The target was the immunity protein CdiI from Gammaproteobacteria.

Target sequence: MLAWNNLVEMLGCSKASNEFIYLPQKLNELPVFEEGVLGDRSYYSFFNSGVLFLLEDDLVNQISLYIQADEGFSAYTGELPLPVNSRESEIIQVLGTPSGSGGGKMDMLLGYVNRWIKYKTESHTLHIQFDQNDQLCRVTLMQ

Starting nanobody, numbered sequentially along the chain: QVQLQESGGGLVQAGGSLRLSCAASGNTDNIYIMGWYRQAPGKEREFVAAINYVDTTRYADSVKGRFTISRDNAKNTVYLQMNSLKPEDTAVYYCASTNLEYWGQGTQVTVSS

Modelled complex:
């Protein structure tokens, strides 16, 4: 089982690091590996754990937690620094004013974009998405 | 204020490949979607592909399976890998940002038969 701080500390880690290599043991799951067409991105999908690791140039760039089952992932049930049933307003009460926000509307490039807020710190950005019912649906840690 | 700069266009034979790049500079903290439109002579601009900073993607039907969009978050850059190019892909390719707020100057792609 991964603690929240372990997830945060994995950002920037090499795919060859102990932190990354021992993920299958800690999650009790082997990931499905996919490589992007350009070879500069790779994806390690822990479908049963609800966790996706995106690597850029073999370094952990993003960690996405599927709070709701989606895209073949089961719901993430591990540690979060927020209640899983949180609405946007409740998260703002806990974490304060976001560094940025957007979505909840149609975009001419992507179509409908979920409502999102983000919190930028010195070490990482926490990106939080809400479905159309204002329910937490995705949490992404990124560099 | 944000600037978008395309590169990588050129002349290529049908069936060939090109990789376009679009680098964003300036106040990029609010850019969460980037993508590509193209415009052939005498035609309207048309959507090609888009990606956000959590790697959600969208493609026009005419390019699915041939084009791939990707993002290098550290460099605020998006790429368009264009494979199996056809003469019908000949166009000026424009980089665009969230809700089409910012545009690049465009880069010419010419596919000869």
């Amino acid at each position: 089982m991964l603690a929240w701080n372990n997830l945060v500390e994995m950002l920037g880690c090499s795919k060859a690091s102990n932190e990354f290599i021992y993920l299958p043991q800690k999650l009790n799951e082997l990931p499905v590996f996919e490589e992007g067409v350009l070879g500069d991105r790779s994806y390690y999908s822990f479908f049963n754990s609800g966790v996706l690791f995106l690597l850029e140039d073999d370094l952990v760039n993003q960690i996405s937690l599927y709070i709701q089952a989606d895209e073949g992932f089961s719901a993430y049930t591990g540690e979060l620094p927020l209640p899983v049933n949180s609405r946007e307003s409740e998260i703002i009460q806990v974490l304060g004013t976001p560094s940025g926000s957007g979505g909840g509307k149609m975009d001419m490039l992507l179509g409908y974009v979920n409502r999102w807020i983000k919190y930028k710190t010195e070490s990482h950005t926490l990106h939080i998405q809400f479905d159309q019912n204002d329910q937490l649906c995705r949490v992404t840690l990124m560099q | 204020q944000v600037q978008l700069q395309e590169s990588g266009g050129g002349l290529v034979q049908a069936g060939g490949s090109l990789r376009l790049s679009c680098a964003a500079s300036g106040n990029t903290d609010n850019i969460y979607i980037m993508g590509w439109y193209r415009q052939a002579p005498g035609k309207e601009r048309e959507f090609v592909a888009a990606i956000n900073y959590v790697d959600t993607t969208r493609y026009a039907d005419s390019v699915k399976g041939r084009f791939t969009i990707s993002r290098d978050n550290a460099k605020n850059t998006v790429y368009l890998q264009m494979n199996s190019l056809k003469p019908e892909d000949t166009a000026v390719y424009y980089c665009a940002s969230t809700n089409l707020e910012y545009w690049g100057q465009g880069t010419q792609v010419t596919v000869s038969s």

All structures and binding effects described here were computed, and none was measured in the laboratory.

Trial 1 made the CDR1 replacement Y32M in the starting design, and predicted binding was reduced. Y32 had rested against target W116, whereas the methionine variant could not be placed reliably on the target. A flexible chain may have been a poor substitute for a flat ring beside tryptophan.

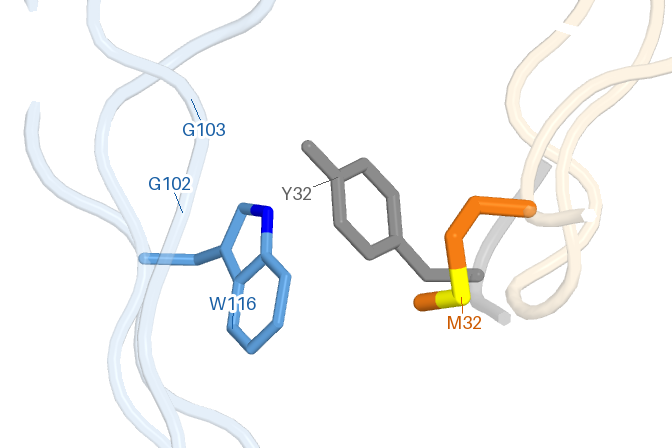
Y32M beside target G102, G103 and W116, with the old side chain in gray, the new one in orange and target residues in blue. These views use one predicted model apiece and draw its polar contacts as dashes; the discussion ignores those that don't recur across predictions.

Trial 2 combined Y32V with S97A in CDR3 and ranked below the starting design. The modelled binding mode became uncertain. S97 had only grazed target L109, so losing the aromatic contact with target W116 was the likelier cause, although the replacements were not separated.

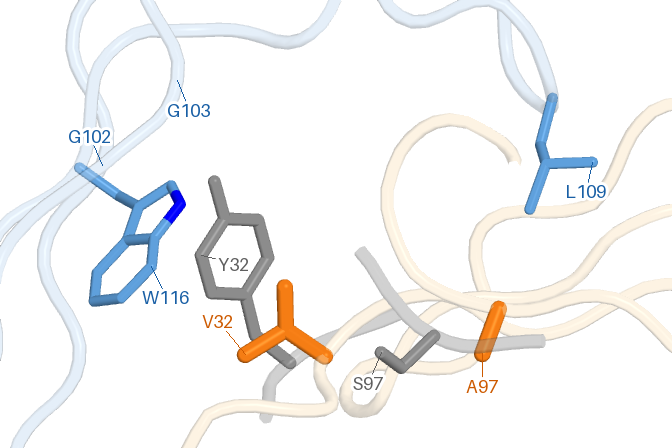
Y32V and S97A with target G102, G103, L109 and W116.

In trial 3, the CDR2 pair A50L and N52T was computed to be unfavorable, and no dependable complex emerged. A50 had lain against target L109 and L110, and N52 against L110. Branched side chains may have crowded this protruding hydrophobic pair.

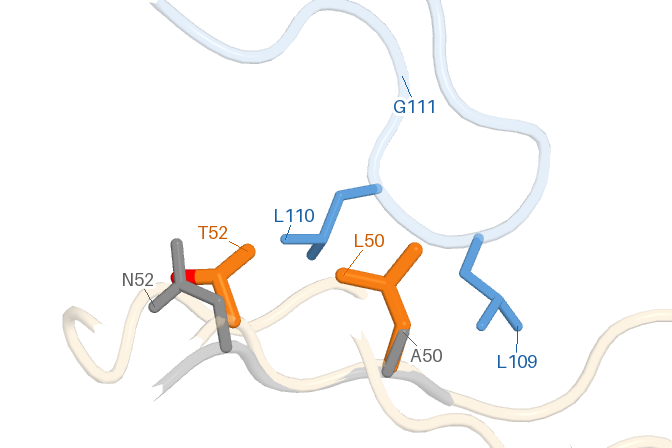
A50L and N52T, overlaid on the earlier design's pose, near target L109, L110 and G111.

Trial 4 introduced N52S alone, and predicted binding improved. Serine made less contact with target L110 than asparagine had, while binder R58 gained a hydrogen bond to the backbone of target M108. The smaller side chain perhaps let the target loop settle more favorably against CDR2. This variant became the best design so far.

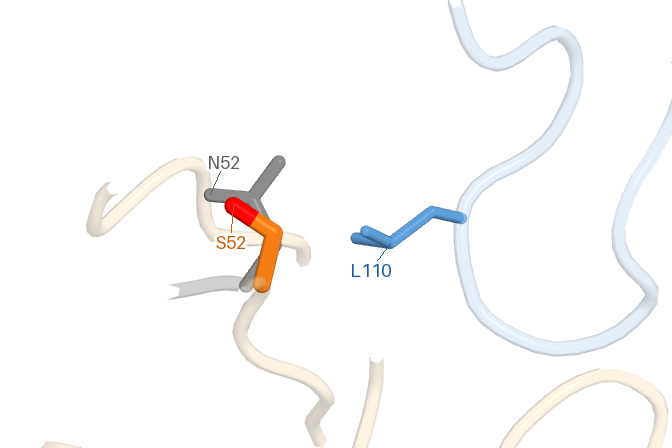
N52S next to target L110.

Trial 5 added Y53V and V54P in CDR2 and T98S in CDR3, and ranked far lower, with no reliable placement. Y53 had contacted target M142, and V54 had covered target H127, T140 and M142, while T98 was peripheral. Proline restricts the backbone and could have distorted CDR2, but its effect was not isolated.

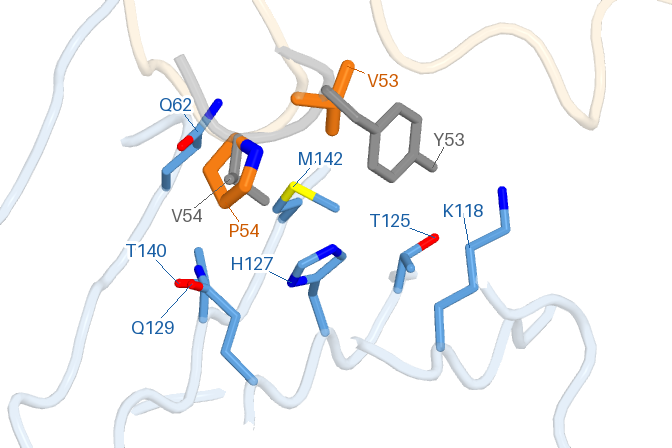
V54P and Y53V among target Q62, H127, T140 and M142.

With the CDR1 replacement I33V in trial 6, predicted binding was essentially unchanged. Valine kept isoleucine's contacts with target D107, L109 and L110, suggesting that the extra carbon was dispensable. Binder N99 gained a hydrogen bond to the target M108 backbone as R58 lost one. I33 was retained.

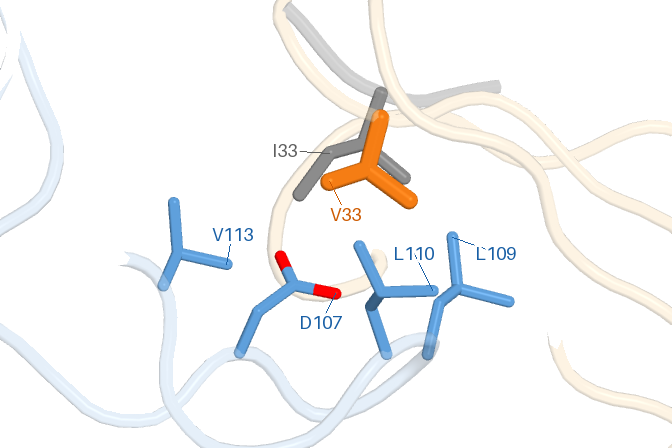
I33V facing target D107, L109, L110 and V113.

Trial 7 paired V54Y with L100A in CDR3 and scored far below the best design so far. The complex was too uncertain to interpret. Tyrosine may have been too large for valine's place against target H127, T140 and M142, and alanine offered less surface to target M108 and L109. Either could have contributed.

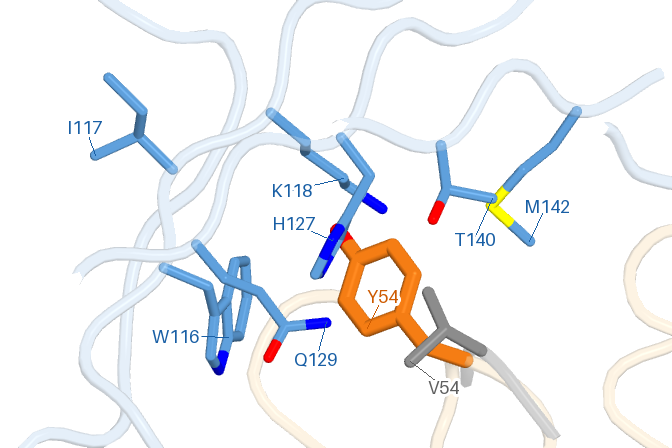
V54Y, superimposed on the earlier design's pose, near target H127, Q129, T140 and M142.

Trial 8 brought together Y53L and N99D in CDR3, and predicted binding was greatly improved. L53 preserved the contact with target M142 and formed a backbone hydrogen bond to target Q62. D99 kept its backbone hydrogen bond to target D107 and added a salt bridge with target K105, which may have offset the repulsion from D107. The gain could not be assigned to one replacement, and both were carried forward.

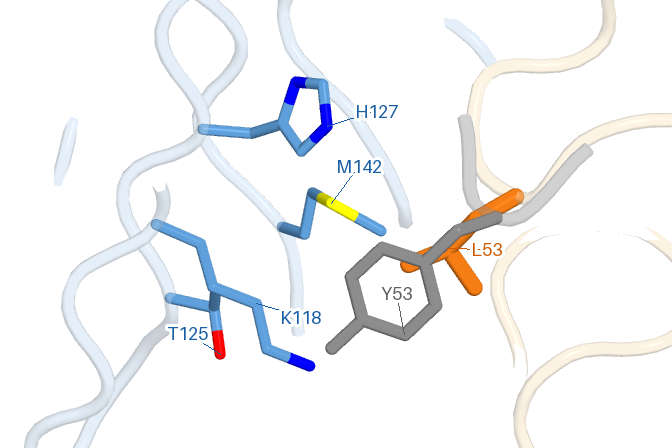
Y53L with target K118, T125, H127 and M142.

The combination in trial 9, G35S in CDR1 with R58S and S97T, ranked much worse and left the binder's position unresolved. G35 and S97 had only brushed target L109. R58, however, had hydrogen-bonded to the backbone of target M108 and L109 and leaned on L110. Serine was probably too short to hold that loop, though the other replacements may also have mattered.

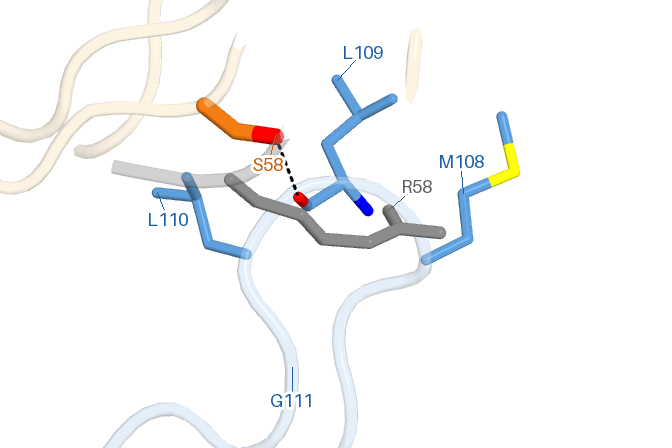
R58S beside target M108, L109, L110 and G111.

Trial 10 tested M34L in CDR1, which ranked level with the best design so far. Both residues made only marginal contact with target L109, consistent with a conservative hydrophobic exchange contributing little to the interface. It was not kept.

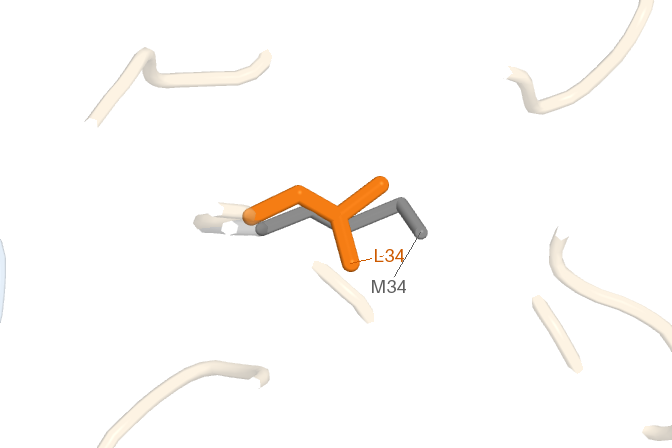
M34L, with no target residue close enough to be drawn.

In trial 11, L53W, V54T and L100N together were computed to be favorable. W53 kept the backbone hydrogen bond to target Q62 but left M142. T54, similar in shape to valine, stayed against target H127 and T140, and N100 touched target M108 but no longer L109. Elsewhere, binder N30 gained a hydrogen bond to the target S101 backbone and framework R71 gained one to target N61, while binder D72 no longer lay near the like-charged target E56. Against this, R71 approached the positive target R41, and binder Y37 lost a hydrogen bond to the target M108 backbone. The benefit may have come from a small overall repositioning. All three replacements were adopted.

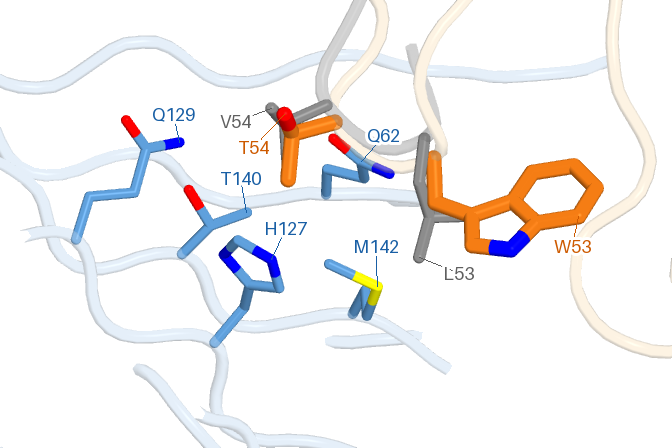
V54T and L53W with target Q62, H127, T140 and M142.

Trial 12 applied Y32W, A96I at the base of CDR3, and T98D, and predicted binding was sharply reduced. Y32 had by then nestled among target V113, W116 and H127 and hydrogen-bonded to Q129. Tryptophan kept W116 and H127 and reached M142, but lost V113 and the hydrogen bond, while binder T54 lost contact with target H127. I96 pressed more closely on target L109, and D98 placed a negative charge at the fringe of target D107. The loss of tyrosine's fit was a plausible, unisolated cause.

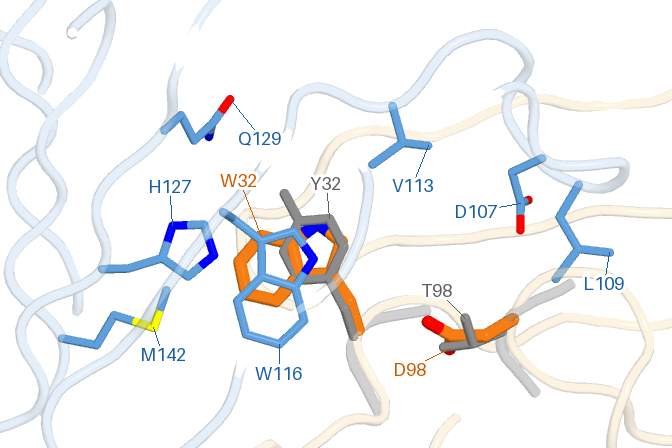
Y32W and T98D with target D107, L109, V113, W116, H127 and Q129.

The single replacement D99L in trial 13 ranked far lower, and no trustworthy complex was obtained. D99 had sat against target D107, bonding to it through the backbone, and had also hydrogen-bonded to the target M108 backbone. Leucine removed the charge repulsion, but its side chain cannot form hydrogen bonds, suggesting that polarity mattered more here.

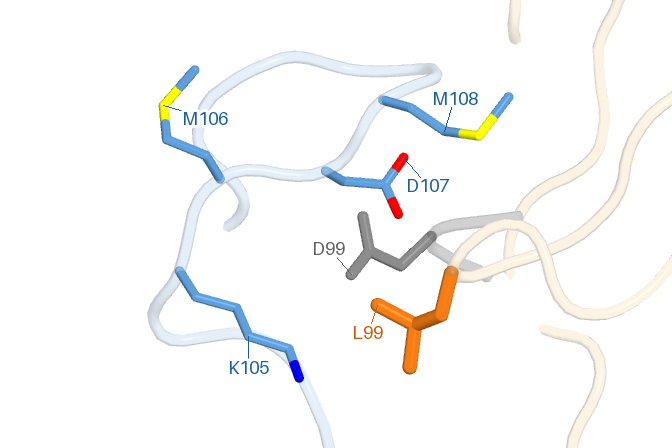
D99L near target K105, M106, D107 and M108.

Trial 14 changed CDR2 by S52L, T56S and R58Y, and was computed to be strongly unfavorable. The binding mode was again ill defined. S52 had skimmed target L110, T56 had rested on it, and R58 had bonded to the target M108 and L109 backbone. Crowding at position 52 and loss of arginine's hydrogen-bond donors were both possible explanations.

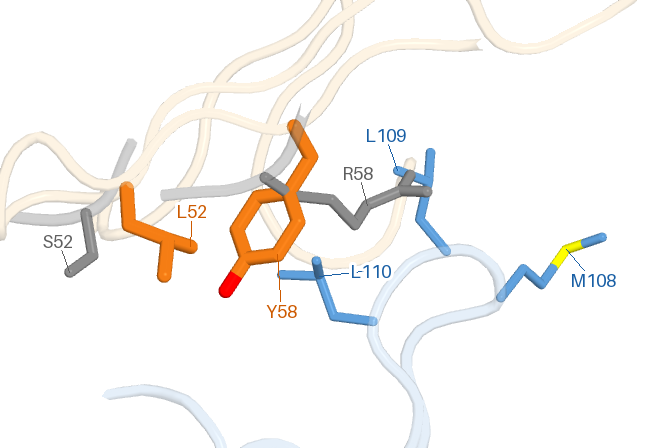
R58Y and S52L around target M108, L109 and L110.

Trial 15 combined R58S with S97Y and scored far below the best design so far. S58 lost both hydrogen bonds to the target backbone and only grazed L110, while Y97 contacted target L109 as weakly as serine had. Binder T56 lost its contact with target L110, and D99 and N100 lost theirs with target M108. This wider loosening suggested that R58 helped anchor the loop, although it was never replaced alone.

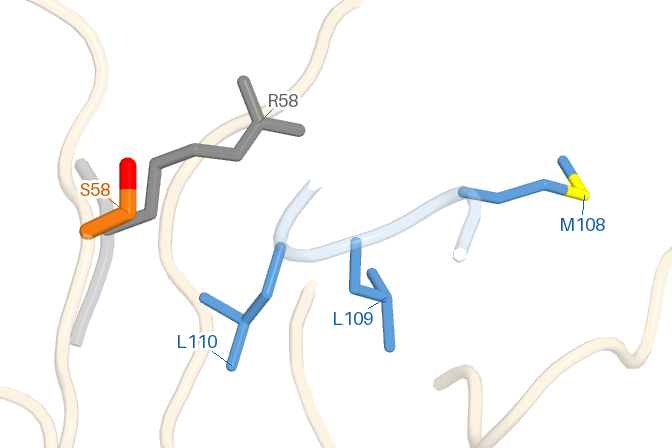
R58S facing target M108, L109 and L110.

The best design overall came from trial 11. It ranked far above the start, had a confidently predicted interface, and differed from the start by N52S, Y53W, V54T, N99D and L100N.

Final sequence: QVQLQESGGGLVQAGGSLRLSCAASGNTDNIYIMGWYRQAPGKEREFVAAISWTDTTRYADSVKGRFTISRDNAKNTVYLQMNSLKPEDTAVYYCASTDNEYWGQGTQVTVSS

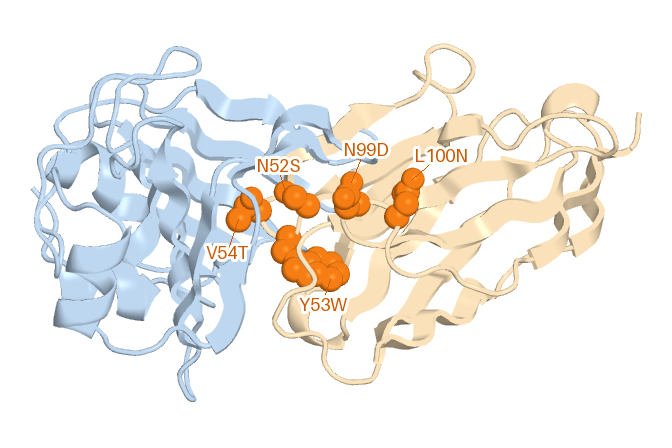
The final complex, with the target in pale blue, the binder in pale orange and side chains differing from the start as orange spheres.

Overall, the predictions favored a binder that enclosed the target's D107–L110 segment. Its leucines were met by hydrophobic binder residues: isoleucine or valine at 33, A50, and framework Y37 and F47. Serine was preferred to asparagine at binder position 52. The segment's backbone called for polar partners, namely R58 and a residue such as D99, whose salt bridge with target K105 was absent from the final model.

On the target's strands, the predictions favored tyrosine at binder position 32 against W116 and Q129, and a compact valine or threonine at 54 against H127 and T140. Binder position 53 accommodated tyrosine, leucine or tryptophan, bonding to target Q62 through its backbone. Binder D55 and D29, never varied, complemented target R41 and K120. The changes to avoid were replacing Y32 or putting leucine at 99 and, on evidence from combined replacements only, removing R58, adding bulk at 50 or 52, or placing proline or tyrosine at 54.